Target, a bacterial YcfA family protein: MKLPLLTGRQVLATLSRLGFIEIHRKGSHVKMKHPDGRVIVFPFHDPVDRYTLKGALQDAGIPIADFLKEIK

Starting binder, a nanobody (VHH): QVQLQESGGGLVQSGGSLRLSCAASRNVSSFLAIGWYRQAPGNQRELVASITSLGNIYYVDSVKGRFTISRDIAENTVYLQMNSLNPEDTAVYYCKGDDNEDGEYDEYWGKGTQVTVSS

Predicted structure:
Amino acid sequence: MKLPLLTGRQVLATLSRLGFIEIHRKGSHVKMKHPDGRVIVFPFHDPVDRYTLKGALQDAGIPIADFLKEIK
Amino acid sequence: QVQLQESGGGLVQSGGSLRLSCAASRNVSSFLAIGWYRQAPGNQRELVASITSLGNIYYVDSVKGRFTISRDIAENTVYLQMNSLNPEDTAVYYCKGDDNEDGEYDEYWGKGTQVTVSS
């Protein structure tokens, strides 16, 4: 499955629909936490590099399919 | 200064219903998220349901279709409607608020309310 090219705002909104909440920003990076304890950090760029996003999703335990379903 | 107070727990027969309430000392929509967690004896505290400030809702699979989280901004309260209860739902239920109002992420927990489901 291929990730589309997304803005940082689009990535943040998609993760929010999956239940993640933004808890911190440092530099260009946003840290979000899920109530179940999962954490993701990604660069808030326009656009977000798709390889970087894929790695971040995998490291956070977020199935790519679940992420794709919530993209608007 | 943030305070969360749970109520509504008790003893109920299998198949029954309970509604838990979490009263907050601050506007419930101002938290990043408010959620319900539970802990049975000998187990780790686990997520049950959560609602974010934007209204996004998450349930663990074991409660989907039986439990409903909601909030009432006017009463400053978050609810957990629990239907079709079974003995495996027996636990202390905790309300948790996720907050970042002072620029640092904090978690606030209530004292918990006991839910006991008899066969």

The site on the target comprises helix residues S16, R17 and L18, strand residues I21, E22, I23, K33, H34 and R38, and loop residues G19, P35 and D36. It mixes nonpolar side chains with charges of both signs. The nanobody meets it with its three complementarity-determining loops (CDR1, CDR2 and CDR3) and part of its framework. Residues are numbered sequentially along each chain, without an antibody numbering scheme. All structures here are computed models, so every effect on binding is a prediction, not a measurement.

## Round 1: position 106

Substituting D to Y at position 106, in the binder's CDR3, leaves the ranking about where it was. D106 has no steady contact with the target, so removing its carboxylate breaks no persistent interaction. The variant cannot be placed on the target with confidence, which leaves the role of the tyrosine unknown. The starting design remains the current lead.

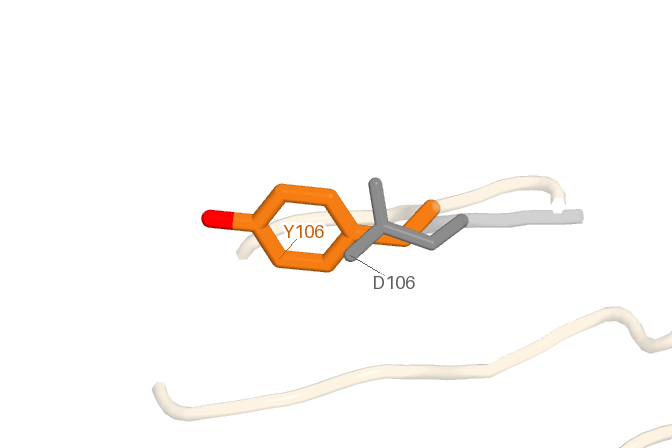
D to Y at binder position 106, with the old side chain in gray and the new one in orange; target residues, blue in the close-ups, are too distant to be drawn here. Throughout, dashed lines are the polar contacts of just the one model drawn; the text follows the consensus of the predictions, so the two can differ.

## Round 2: position 98

The CDR3 substitution D to S at position 98 is predicted to be harmless, with no real gain either. D98 rests against target I21, whereas the shorter serine makes no lasting contact and the binder adopts a different pose. A carboxylate is a poor partner for an isoleucine, so the lost contact may be worth little, although the change of pose clouds the comparison. The substitution is not kept.

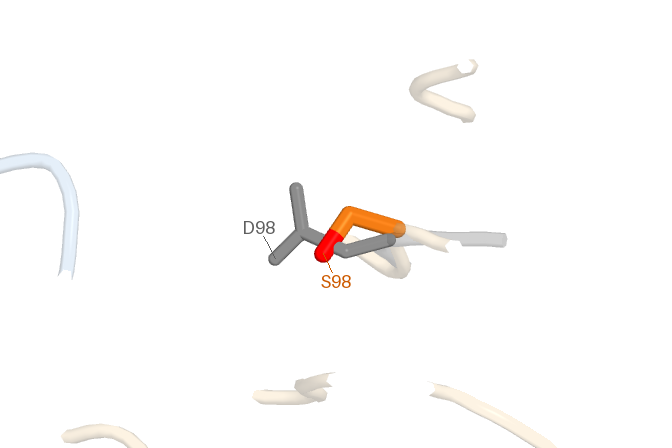
D to S at binder position 98, with the old binder superposed on the new pose and no target residue near enough to draw.

## Round 3: position 54

With L to Y at position 54, in CDR2, computed binding goes down. L54 has no consistent partner on the target, and the tyrosine variant yields no reliable pose. A larger, stiffer side chain might disturb the loop, but the contacts do not explain the loss. L54 stays.

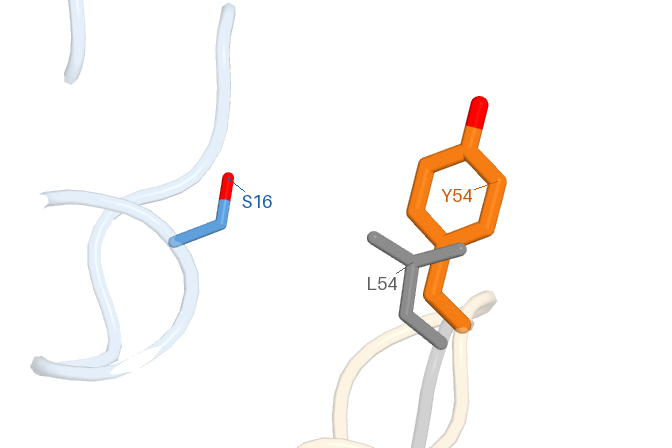
L to Y at binder position 54, shown with target S16.

## Round 4: position 107

Changing E to T at position 107, in CDR3, is expected to hurt. E107 forms a salt bridge with target K33. Threonine is shorter and uncharged, so it cannot supply that pairing, and the modeled placement of the variant is uncertain. The likely cost is the loss of a counter-charge for the lysine, and the current lead keeps E107.

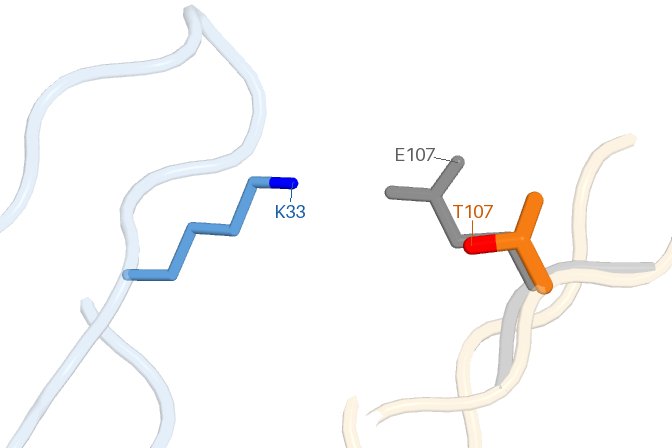
E to T at binder position 107, with the variant overlaid on the earlier design's pose beside target K33.

## Round 5: position 99

The variant with D to Y at position 99, in CDR3, ranks better. Neither the aspartate nor the tyrosine touches the target steadily, so direct contacts do not account for the gain. Removing one charge from this acidic loop, or adding a bulky ring, may alter the conformations that the loop prefers. Y99 is carried forward, and this variant becomes the current lead.

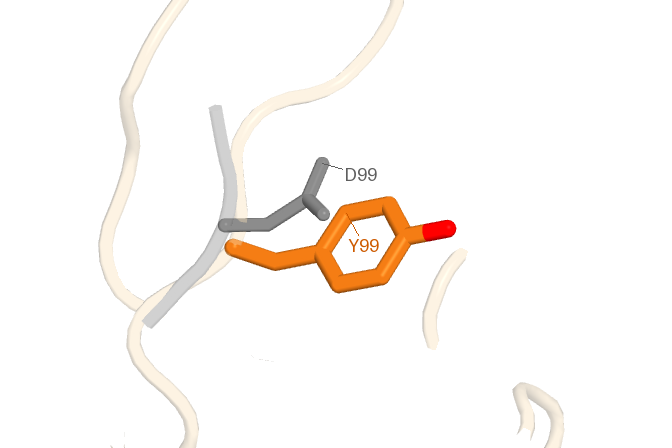
D to Y at binder position 99, with no target residue close enough to appear.

## Round 6: position 58

On substituting Y to G at position 58, in CDR2, computed binding goes down sharply. Y58 lies against target H34, offering a broad aromatic surface to the histidine. Glycine removes the entire side chain and makes the backbone more flexible, and no trustworthy pose emerges for the variant. Either the lost packing or a looser CDR2 could be responsible. Y58 is retained.

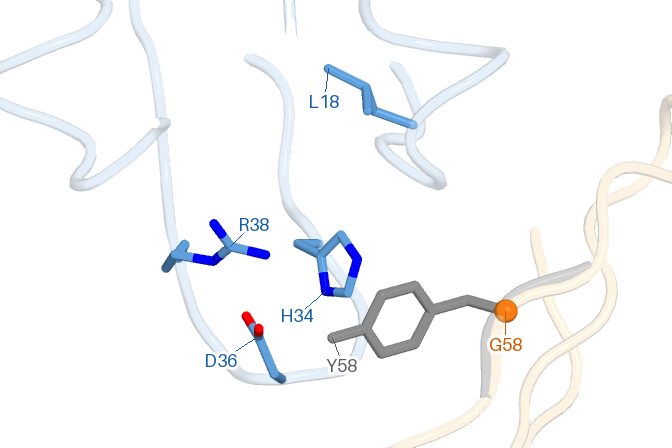
Y to G at binder position 58, with the variant placed on the earlier design's pose near target L18, H34, D36 and R38.

## Round 7: position 106

D to Y at position 106, now made alongside Y99, leaves computed binding essentially unchanged. Neither D106 nor Y106 holds a steady contact with the target. Together with round 1, this suggests that an aromatic ring has little to gain here, even though the next residue, E107, reaches the target. The current lead keeps D106.

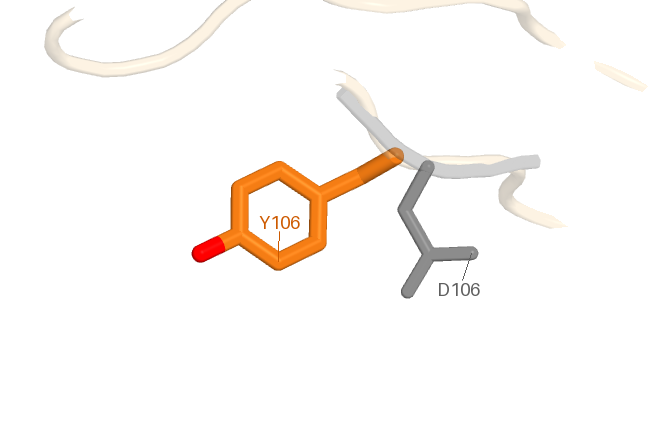
D to Y at binder position 106, again with no target residue within drawing range.

## Round 8: position 33

The CDR1 substitution A to D at position 33 is predicted to be very harmful. The methyl group of binder A33 sits against target I21, a close match between two nonpolar groups. Aspartate is both larger and charged, and the model no longer settles on a dependable pose. A plausible reading is that a carboxylate here would have to shed its water next to an isoleucine that offers no polar compensation. Crowding may add to the cost. A33 stays.

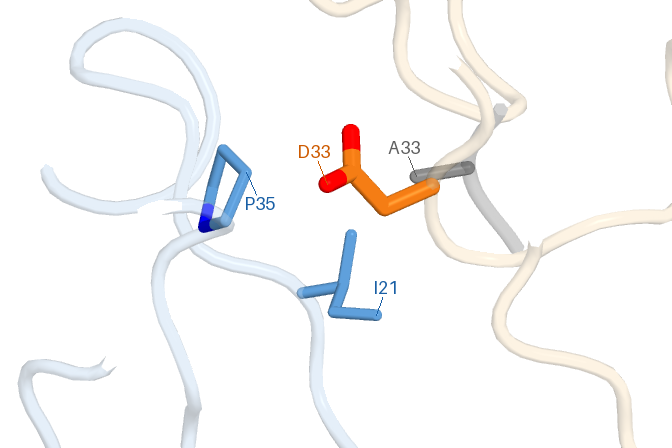
A to D at binder position 33, with the variant superposed on the earlier design's pose next to target I21 and P35.

## Round 9: position 96

With K to W at position 96, at the base of CDR3, the design ranks far worse. In the current lead, K96 only grazes target P35, and the tryptophan variant has no well-defined placement. So light a contact seems insufficient to explain so large a loss. The rigid indole may not fit where a flexible lysine does, or the lysine may help to organize the acidic loop that follows it. The substitution is discarded.

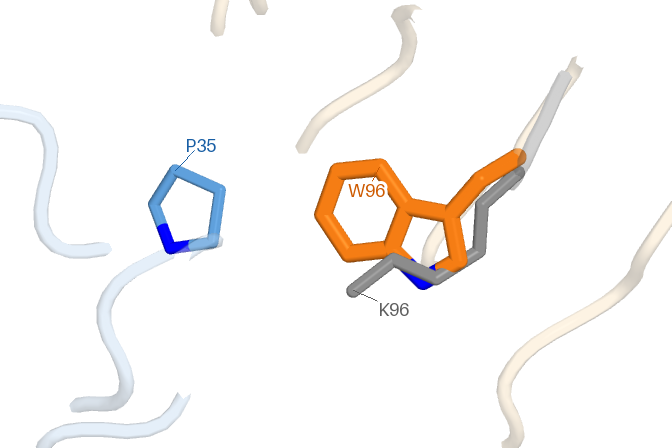
K to W at binder position 96, with the variant overlaid on the earlier design's pose near target P35.

## Round 10: position 98

Substituting D to F at position 98, in CDR3, makes computed binding go up by a large margin. D98 contacts only target I21, while F98 packs against both I21 and P35. The phenyl ring replaces a charge with a flat hydrocarbon surface that suits the isoleucine side chain and the proline ring alike. Serine also removes the charge, in round 2, but brings no gain in the starting design, so the benefit probably depends on the added nonpolar packing. F98 joins Y99 in the new current lead.

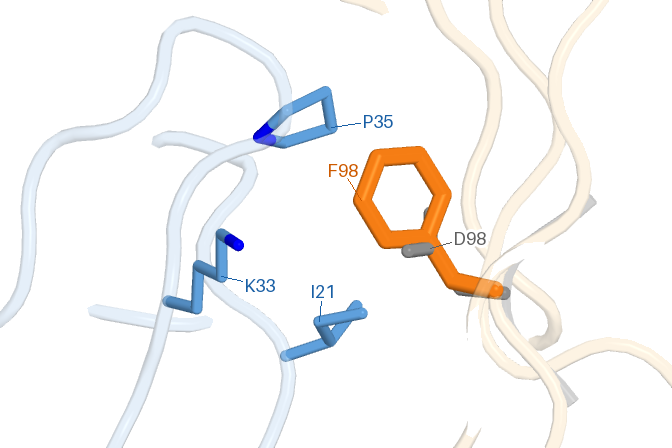
D to F at binder position 98, shown with target I21, K33 and P35.

## Round 11: position 56

N to D at position 56, in CDR2, is expected to hurt binding. N56 makes a hydrogen bond to the backbone of target S16 and leans on R17. D56 keeps the R17 contact but loses the hydrogen bond, and it forms no salt bridge with the arginine. The two side chains are nearly the same shape, but only the asparagine amide can donate a hydrogen bond to a backbone carbonyl, which probably explains the difference. The current lead retains N56.

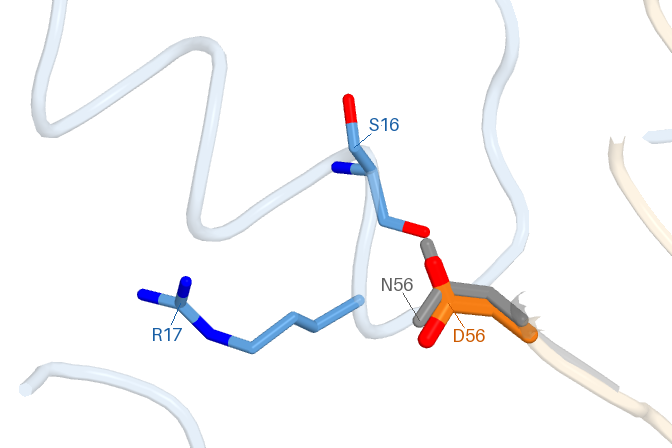
N to D at binder position 56, shown with target S16 and R17.

## Round 12: position 105

The design carrying Y to E at position 105, in CDR3, ranks much worse. Y105 packs against target I23, and E105 still touches that residue. Elsewhere, binder N100 gains a hydrogen bond to the I23 backbone, and binder K96 is no longer close to the like charge of target K33. Both changes look favorable, yet they do not rescue the variant. The likely reason is that a slim, charged side chain covers an isoleucine far less well than an aromatic ring. Y105 stays.

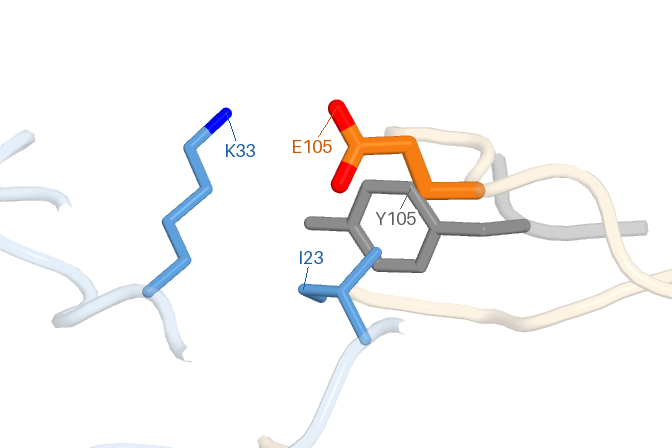
Y to E at binder position 105, shown with target I23 and K33.

## Round 13: position 107

Computed binding goes down with E to D at position 107, in CDR3. Both acids form a salt bridge with target K33, so the contacts alone do not distinguish them. Aspartate is one methylene shorter and may reach the lysine only with poorer geometry or some strain in the loop. Taken with the threonine of round 4, this suggests that the position needs both the charge and the length of glutamate. E107 is kept.

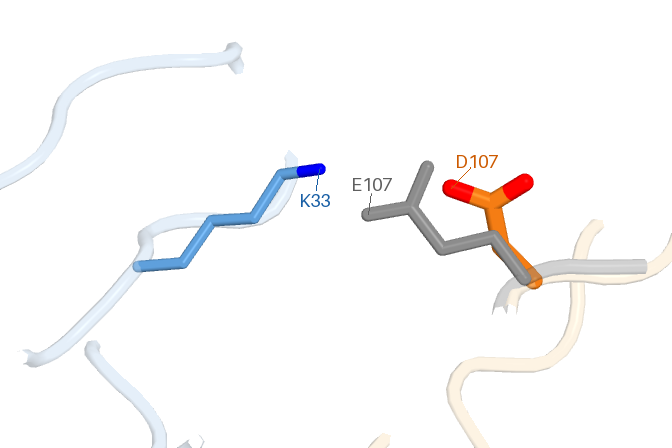
E to D at binder position 107, shown with target K33.

## Round 14: position 52

T to A at position 52, in CDR2, is predicted to be harmful. T52 fits against target G19 and I21, whereas alanine merely brushes I21. Binder L32 also loses its contact with I21, and N56 its contact with R17, while framework Y37 gains packing against P35. The branched threonine seems to fill the space beside the glycine and to help seat the neighboring loops, so trimming it has effects beyond its own contacts. The substitution is not adopted.

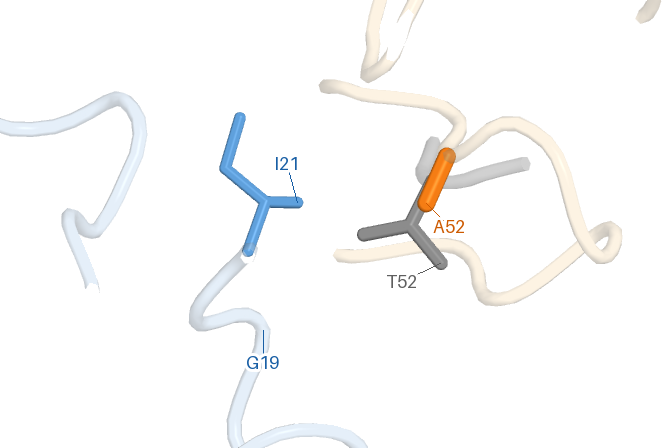
T to A at binder position 52, shown with target G19 and I21.

## Round 15: position 100

The CDR3 substitution N to S at position 100 makes no appreciable difference to the ranking. N100 has only a glancing contact with target I23, and S100 has no steady one. The asparagine therefore appears to contribute little, and another small polar residue serves about as well. The current lead is unchanged.

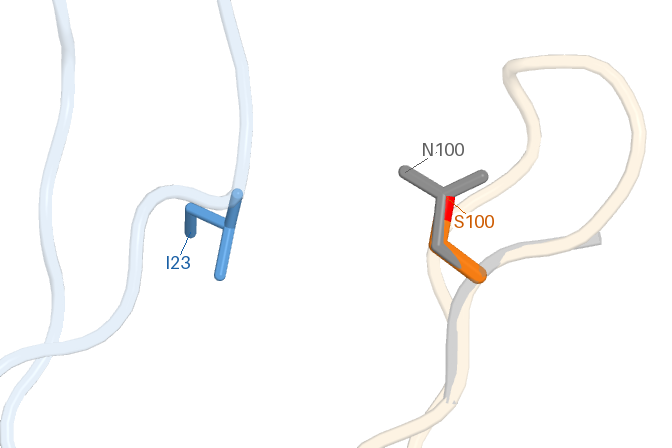
N to S at binder position 100, shown with target I23.

## Round 16: position 105

Changing Y to K at position 105, in CDR3, is expected to hurt severely. The packing of Y105 against target I23 disappears, and the lysine finds no lasting partner. Since glutamate also causes a large loss in round 12, the sign of the charge is unlikely to be the main issue. Both results point to the value of a broad, uncharged ring beside I23. Y105 is retained.

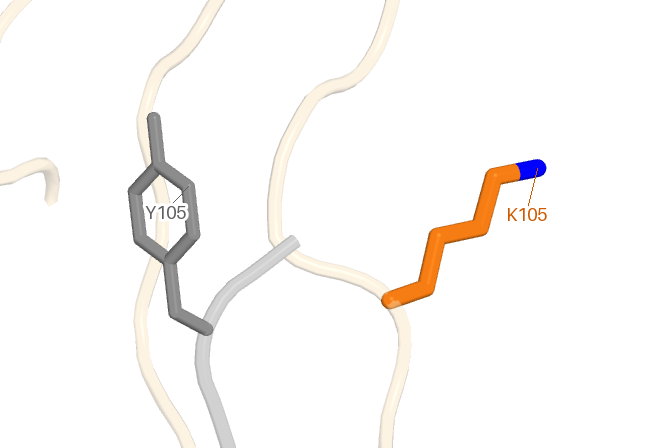
Y to K at binder position 105, with the old binder superposed on the new pose and no target residue near enough to draw.

## The resulting design and what the target favors

The best design overall is the lead from round 10, which carries D to F at position 98 and D to Y at position 99. It ranks far better than the starting design, and its interface is predicted with confidence.

Final binder: QVQLQESGGGLVQSGGSLRLSCAASRNVSSFLAIGWYRQAPGNQRELVASITSLGNIYYVDSVKGRFTISRDIAENTVYLQMNSLNPEDTAVYYCKGFYNEDGEYDEYWGKGTQVTVSS

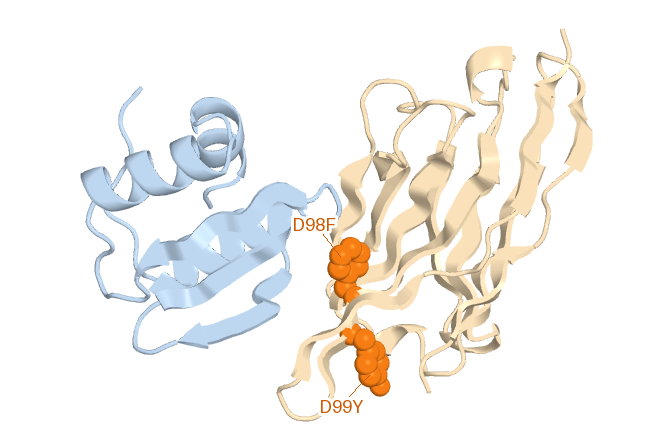
The whole final complex, with the target in pale blue, the binder in pale orange and the side chains that differ from the start as orange spheres.

The predictions favor a binder that covers the target's nonpolar residues I21, I23 and P35 with well-fitting, uncharged side chains. Around I21, this means a small nonpolar residue at binder position 33, the bulk of threonine at 52 and a phenylalanine at 98 that also reaches P35. Aromatic rings are preferred at 105, against I23, and at 58, against H34. Binder L32 also contacts I21, while Y37, L47 and S50 meet the loop around P35, but none of these is tested by substitution.

The favored polar contacts are specific: an amide at binder position 56 for the backbone of target S16, and a full-length glutamate at 107 for target K33. Tyrosine is preferred to aspartate at binder position 99, for reasons the contacts do not reveal, while 100 and 106 tolerate the changes tried.

The models argue against placing charges at binder positions 33 and 105, trimming the side chains at 52, 58 or 107, and exchanging the amide at 56 for an acid. They also disfavor bulky aromatics at 54 and 96. A new ring is most clearly predicted to help where it can lie across nonpolar target surface, as F98 does on I21 and P35.